Scientist: This site on the L,D-TPase catalytic domain-containing protein from Eubacteriales mixes aromatic side chains with charged groups and exposed backbone. How does a minibinder cover the greasy parts without stranding polar groups away from water?

The target is: MDSNALKKYKSLNYTNFNSDMDSFVNSNNLESSTDYLLVTNLKTKYTYVYKKSNNKWIRMYKWISTVGKPSTPTRKGIFFINGRKAGFSGADYSVKYATRIVDGYYYHSILYDKTGKNIKDGRLGEALSHGCIRLNPDNAKWIYDNIPDNTTVLIA

The 66-residue starting binder is: MFEPMTEEIRERMNDEAFALLAAGKIEEFKKASDKLRRRYEESERLAKSGDGRAGREARRLYRPRI

The predicted pose of the binder on its target:
């Protein structure tokens, strides 16, 4: 049986999702417990930030993003921001400004080397990640600094 | 002490939180979402330091995807 979130996700009217995100978010009455709403379109690879004003979602930002490659896709659905890390690293990489969407899926910066000083992979606008949504570091930082926990995220 | 977060437990908790938000029960939603965040934090500790099957499962589920 589909969860309530999955049912809502499936029932949205996606007519304008690729062409007019402002109409999409407002006509579907997407809800968030904070004044913010995040949307990432996996086809166009744009991440949008909306802020509530006078009971409408007003676009603050539209950022080009890198998303998961087909073999390791970014997870689709309706989620709630739940935690953040200033950065994290593995054997041969590091990232900055990580904000959790669900499970191991984050918004975070482009990839740096282990020291954090040099770019390892700064490509944006591509479907080449292992599932996280990569952003320009200033944009990842903006989410890290300003988007409260519990903010609704739609990824489709 | 939390049970290890499984995909099924996470889906159930997320759905409960979503239903509260949809019903306009914002404070109850925040409590449910905070509980989910605490479960993630515990699972990350298990993934980092846990041995055996439970540690491997936590690492598989919650390893940052990058």
């Amino acid at each position: 049986m589909d969860s309530n979130a999955l049912k809502k996700y499936k029932s949205l009217n996606y007519t304008n999702f690729n062409s007019d995100m402002d109409s999409f978010v407002n006509s579907n009455n997407l809800e968030s417990s904070t004044d913010y709403l995040l949307v990432t379109n996996l086809k166009t690879k744009y991440t949008y930030v909306y802020k509530k004003s006078n009971n409408k979602w007003i676009r603050m930002y539209k950022w080009i993003s890198t998303v998961g490659k087909p073999s390791t896709p970014t997870r689709k659905g309706i989620f709630f921001i739940n935690g953040r890390k200033a950065g994290f690293s593995g054997a041969d990489y590091s990232v900055k400004y990580a904000t959790r969407i669900v499970d191991g899926y984050y918004y975070h910066s482009i990839l740096y080397d282990k020291t954090g000083k040099n770019i390892k992979d700064g490509r944006l606008g591509e479907a080449l990640s292992h599932g996280c949504i990569r952003l320009n570091p200033d944009n990842a930082k903006w989410i890290y600094d300003n988007i409260p926990d519990n903010t609704t995220v739609l990824i489709a | 002490m939390f049970e290890p977060m499984t995909e099924e437990i996470r889906e159930r908790m997320n759905d409960e939180a979503f239903a509260l938000l949809a019903a306009g029960k914002i404070e109850e939603f925040k409590k449910a979402s905070d509980k989910l965040r605490r479960r993630y934090e515990e699972s990350e500790r298990l993934a980092k330091s846990g041995d055996g099957r439970a540690g491997r499962e936590a690492r598989r589920l919650y390893r940052p995807r990058i």

Colleague: It lays two helices and its C-terminal tail against that surface. All the structures and outcomes here are computed predictions, not assay measurements.

Scientist: The first trial is F29W, in the binder's second helix, where F29 rests against target S33, F80 and N150. How does it change binding?

Colleague: It erodes predicted binding, so F29 stays. No reliable pose emerges, but the larger indole may not fit that space.

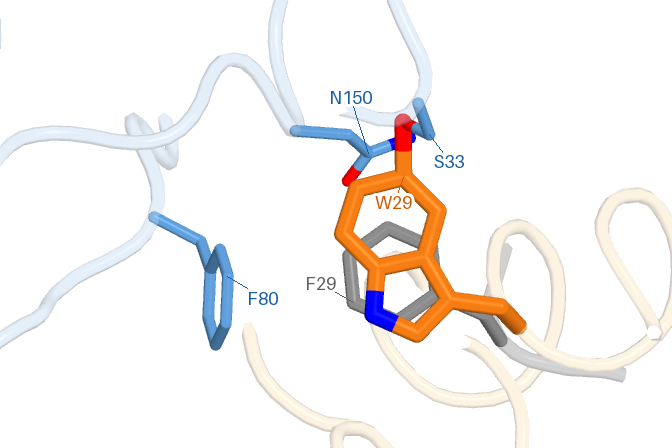
F29W beside target S33, F80 and N150, with the old side chain gray, the new one orange and target residues blue. The close-ups each come from a single predicted structure, whose polar contacts are dashed; a bond that most other predictions lack is treated as absent in the text.

Scientist: Binder I26, in the same helix, only grazes target S33. Does I26E undermine the working design?

Colleague: Yes, predicted binding falls sharply, and we drop it. The placement is uncertain; a carboxylate may be costly in a partly sheltered spot.

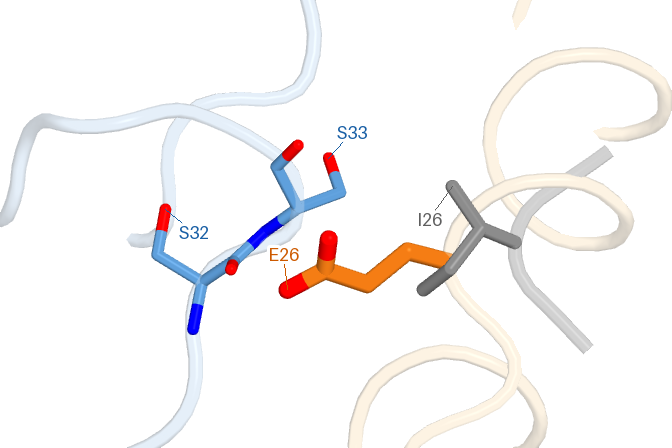
I26E laid onto the earlier pose, near target S32 and S33.

Scientist: Would I26M, at that same grazing contact, beat the working design?

Colleague: Probably not; they're predicted to be about even, so I26 stays. Methionine settles against target S33, suggesting that another nonpolar chain is tolerated here.

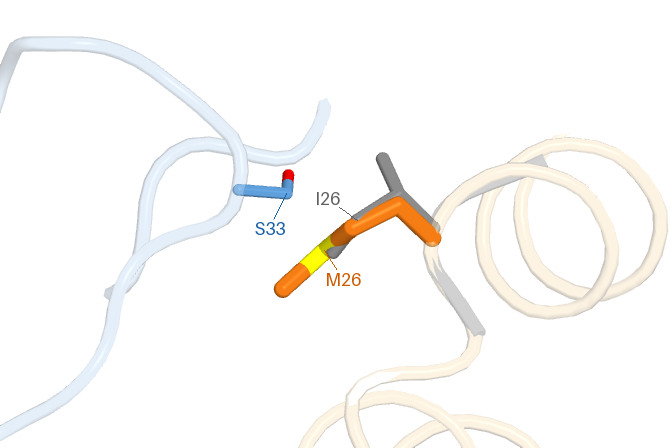
I26M beside target S33.

Scientist: In the first helix, binder E11 forms a salt bridge with target R75, while D15 touches target S3 and hydrogen-bonds to N4. What do E11Q and D15S do together?

Colleague: They leave predicted binding about as is, and neither is kept. Q11 only brushes target S3 and R75, S15 retains the bond to N4's backbone, and binder N14 gains one to target I78's backbone. The salt bridge looks dispensable, or its loss is offset.

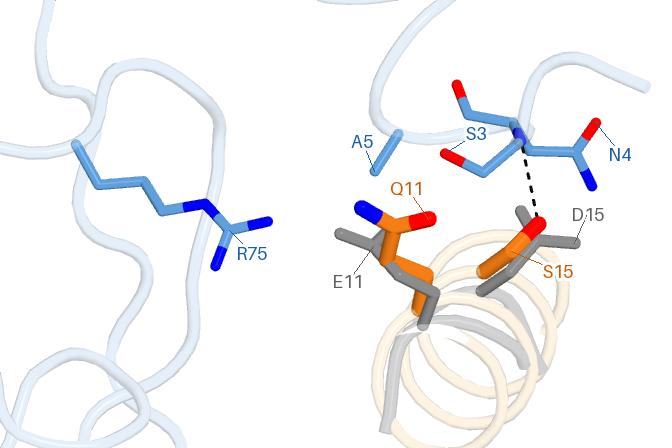
E11Q and D15S near target S3, N4 and R75.

Scientist: Binder R37, in the second helix, lies against target N82 and pairs with D149. L61, in the third, skims target D103 and G104. Do R37L and L61E undermine the working design?

Colleague: Yes, predicted binding weakens, so both go. Without a dependable pose, I can only suspect the lost charge pair or the new acid near target D103.

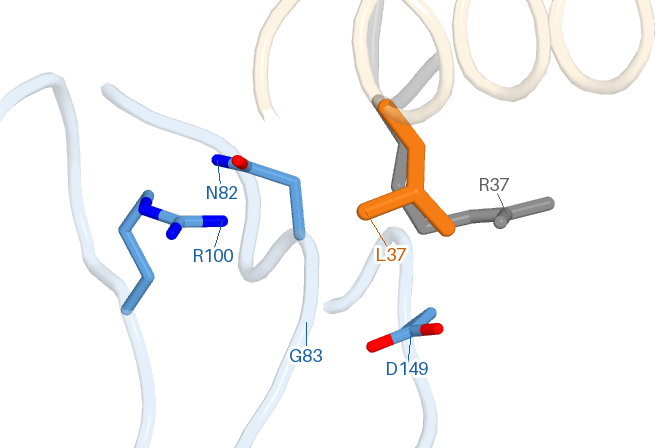
R37L near target N82, R100 and D149.

Scientist: Would A22E with R37E beat the working design? Binder A22, in the first helix, hardly reaches target E31, and R37 has its D149 partner.

Colleague: No, the pair is predicted to fall far short and is discarded. The pose is unresolved, but each swap could put an acid near a target acid, so either might cause repulsion.

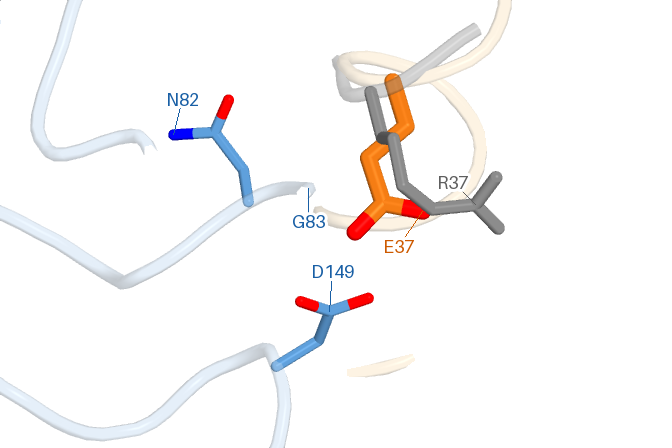
R37E laid onto the earlier pose, near target N82 and D149.

Scientist: How do E11K and R65D change binding? Binder E11 pairs with target R75. In the tail, R65 lies along target G104, Y105 and G131, bonding backbone to backbone with G104.

Colleague: They erode predicted binding, and we keep neither. There's no trustworthy pose. Lysine might repel target R75, or aspartate might be too short to cover Y105.

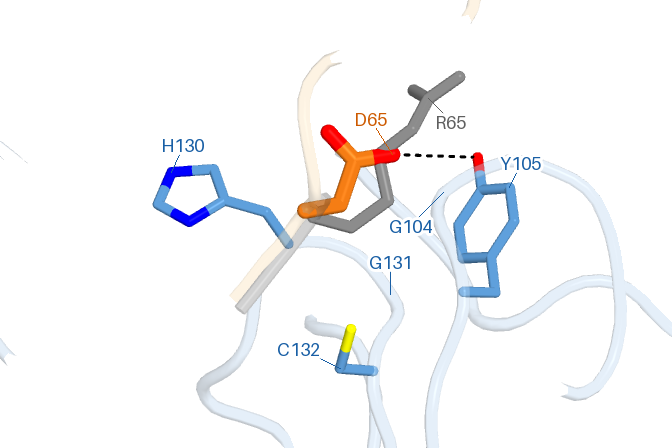
R65D near target G104, Y105 and G131.

Scientist: Binder E7, in the first helix, has no lasting target contact. Does E7Q undermine anything?

Colleague: No, it keeps pace in the predictions and isn't adopted. Glutamine makes no lasting contact either, so this charge probably matters little.

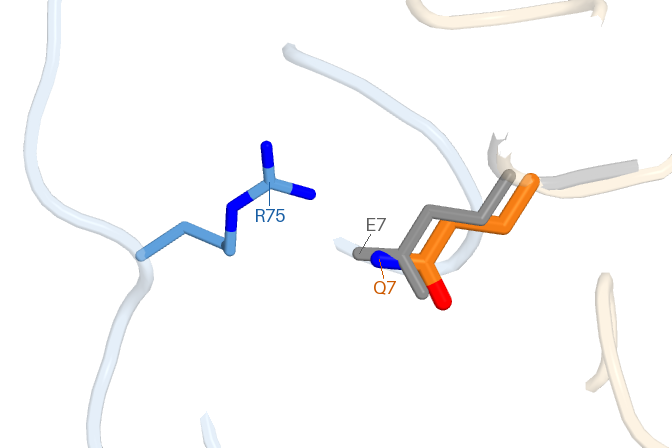
E7Q with target R75.

Scientist: The binder's own S33, in the second helix, hydrogen-bonds to target N150. Would S33N beat the working design?

Colleague: Most likely, yes; predicted binding improves, and this becomes the working design. Asparagine keeps N150 and adds a bond to target I81's backbone, probably because its amide reaches farther and can both donate and accept. Elsewhere, binder Y40 loses one bond to target D103.

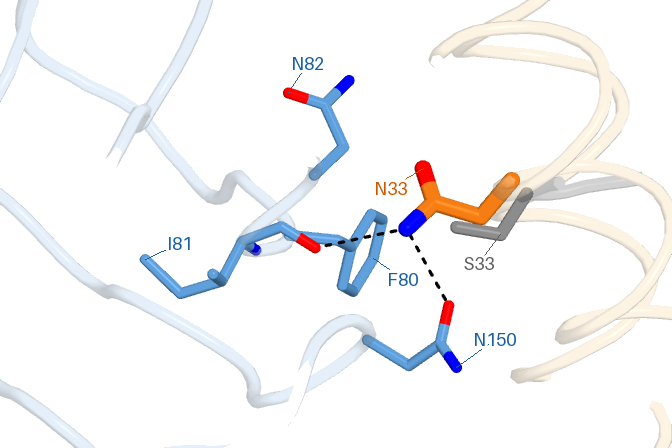
S33N beside target I81, N82 and N150.

Scientist: What do L21F and Y40F do? Binder L21, in the first helix, touches target S33 and F80. Y40, in the second, rests on target R100 and D103 and bonds to D103's backbone.

Colleague: They boost predicted binding greatly, and both join the working design. F21 extends its reach to target E31 and S32, while F40 keeps its packing without the hydrogen bond. Broader coverage beside target F80 is a plausible reason, but neither swap is tested alone.

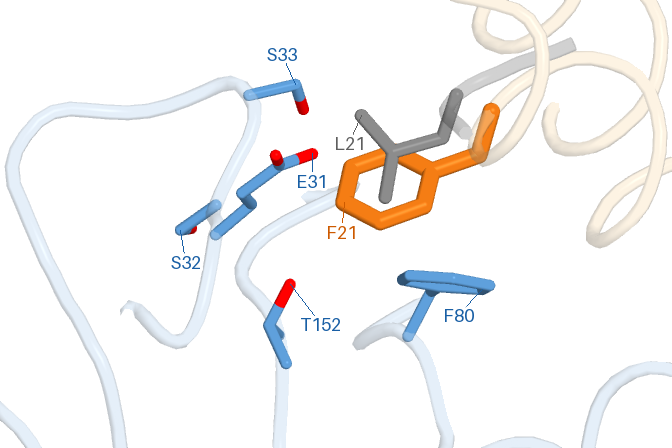
L21F beside target E31, S32, S33 and F80.

Scientist: Binder R37 now lies across target N82 and G83. Does R37N undermine the working design?

Colleague: Yes, predicted binding drops steeply, so arginine stays. N37 keeps N82 and bonds to target R100, but loses G83. Arginine's length and positive charge may both count, which fits the leucine and glutamate trials too.

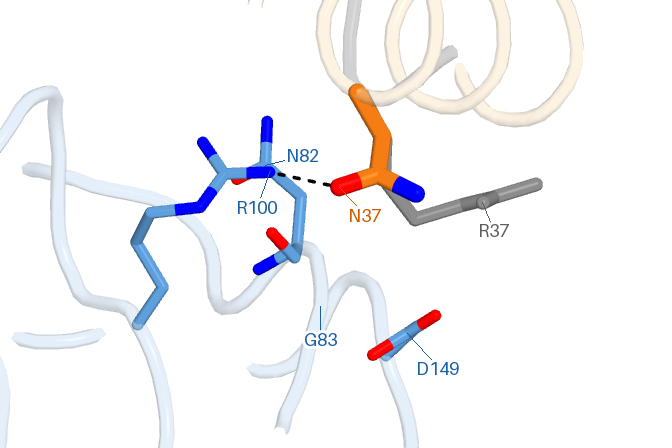
R37N near target N82, G83 and R100.

Scientist: Would E11L with N33F beat the working design? Binder E11 no longer has a steady partner, and N33 bonds to target N150 and I81's backbone.

Colleague: Probably not; they're predicted to fall short, and we drop them. L11 has no steady contact either, while F33 lies on target F80 and N82 without either hydrogen bond. Those lost bonds are the likelier cost, though the swaps aren't separated.

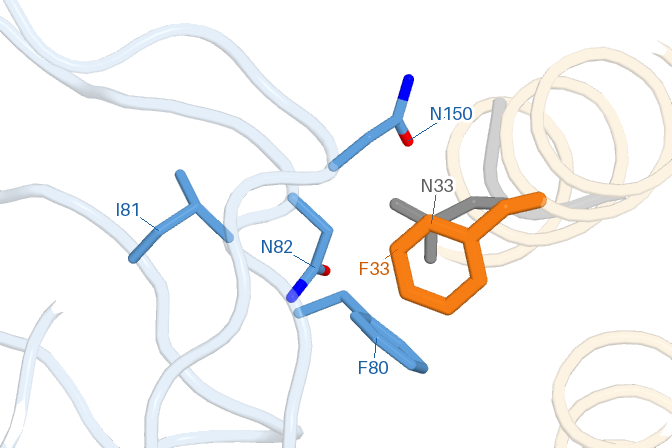
N33F near target F80, I81, N82 and N150.

Scientist: Binder F18, in the first helix, nestles among target N4, A5, K8, I78 and F80. F29 still meets target S33, F80 and N150. What do F18L and F29M do?

Colleague: They erode predicted binding, so both rings stay. L18 loses N4 and K8, M29 retains only F80, and binder D15 lets go of target N4. Together, the aliphatic chains seem to cover too little.

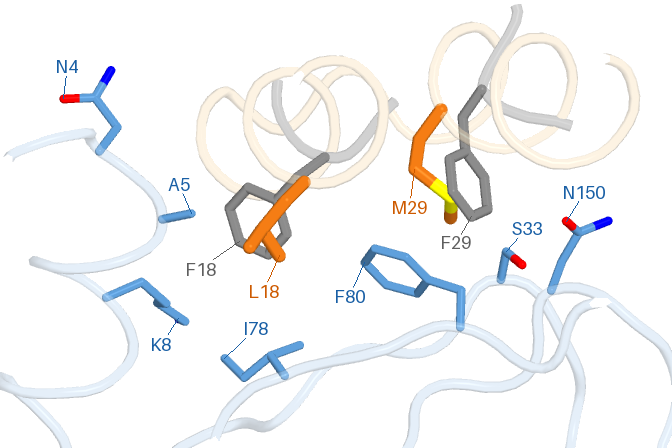
F18L and F29M near target N4, K8, I78, F80 and N150.

Scientist: Binder R10, in the first helix, touches target D103 and forms a salt bridge with it. Does R10L undermine the working design?

Colleague: No, it builds on it, with better predicted binding, and we carry it forward. Leucine still touches D103, and binder N14 now hydrogen-bonds to that aspartate. Binder D15 loses some contact with target N4, and I66 replaces R65 in bonding to target H130's backbone. An exposed salt bridge may barely repay the cost of shedding water, though the contacts don't settle the reason.

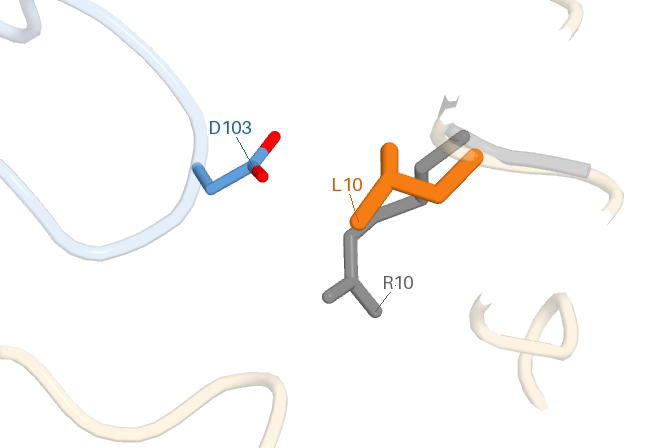
R10L beside target D103.

Scientist: Would R65K beat the working design? Binder R65 still lies along target G104, Y105 and G131, with its backbone bond to G104.

Colleague: Probably not; predicted binding is weaker, so R65 stays. K65 adds backbone bonds to target H130, G131 and C132, while binder I66 leaves H130 and meets target H108, L111 and R134. The rearranged tail may fit less well despite the added bonds. Charge alone doesn't seem to replace arginine.

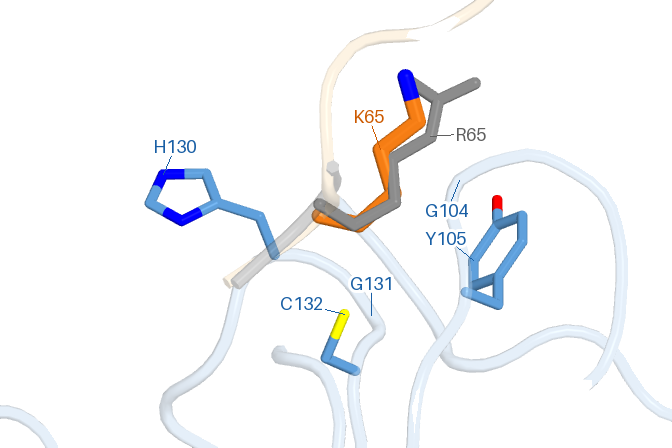
R65K near target G104, Y105, H130, G131 and C132.

Scientist: Binder N14 bonds to target D103. The terminal I66 touches target F88, Y93 and H130, with backbone bonds to H130, G131 and C132. How do N14Q and I66V change binding?

Colleague: They erode predicted binding and aren't kept. Q14 holds D103, but binder L10 loses it. V66 touches target Y93 and L111, giving up F88 and the G131 and C132 bonds. The shorter chain may seat the tail poorly, though N14Q could contribute.

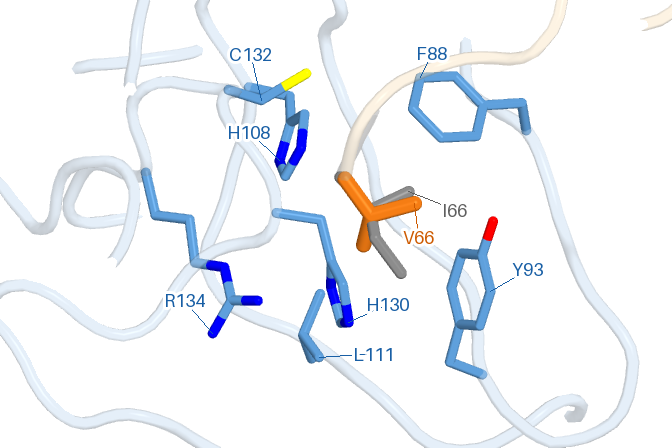
I66V near target F88, Y93, L111 and H130.

Scientist: Does R37N with I66V undermine the working design? Binder R37 spans target N82 and G83, and I66 sits as before by target F88, Y93 and H130.

Colleague: Yes, predicted binding is far weaker, and both go. N37 again trades target G83 for R100, and V66 again loses F88. R37N alone already brings a large loss, so this says little about valine.

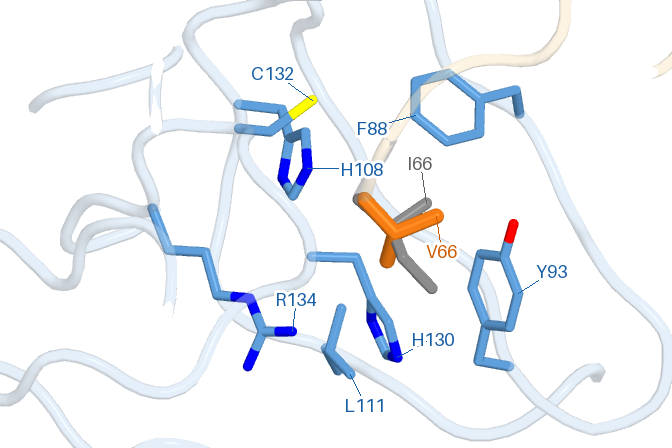
I66V with target F88, Y93, H130 and C132.

Scientist: Would A17I with I66V beat the working design? Binder A17, in the first helix, has no regular target contact, and I66 has its same partners.

Colleague: Probably not; they're predicted to fall short, so we keep neither. I17 reaches target F80, but V66 shifts as before and binder N33 loses a bond to target N82. Valine is a recurring suspect, though never tested alone.

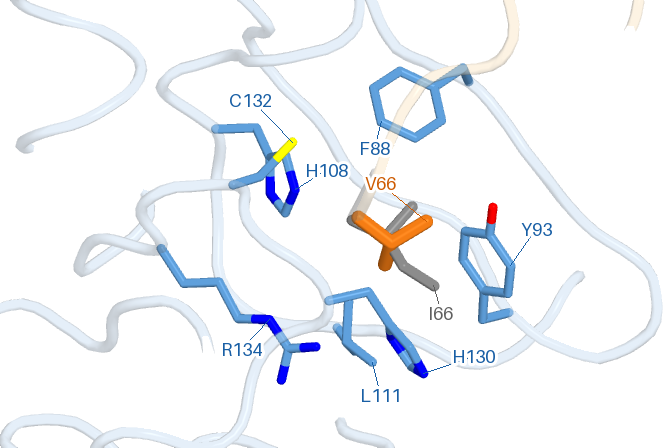
I66V beside target F88, Y93 and L111.

Scientist: Which design comes out best overall?

Colleague: The one carrying R10L, L21F, S33N and Y40F. It's predicted to bind far better than the start, with a confidently modelled interface.

Its sequence is: MFEPMTEEILERMNDEAFALFAAGKIEEFKKANDKLRRRFEESERLAKSGDGRAGREARRLYRPRI

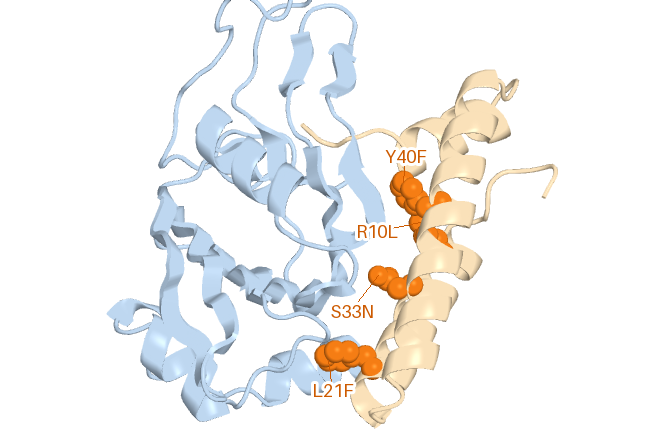
The final complex, with the target pale blue, the binder pale orange and side chains that differ from the start as orange spheres.

Scientist: So what does this target want from a binder?

Colleague: The predictions favor phenylalanines at binder positions 18, 21 and 29 around target F80, an asparagine at 33 bonding to target I81, N82 and N150, and a long arginine at 37 over target N82 and G83. Around target D103 they favor L10, N14 and F40, while binder E44 pairs with target K85. In the tail, binder P64, R65 and I66 cover the target's aromatic residues, with backbone bonds to target G104 and H130 through C132.

They argue against tryptophan at binder position 29, an acid at 26, and shorter side chains at 37 or 65. With less certainty, since these swaps come in pairs, avoid acids facing target acids, a ring at 33, aliphatic replacements at 18 and 29, and trimming I66.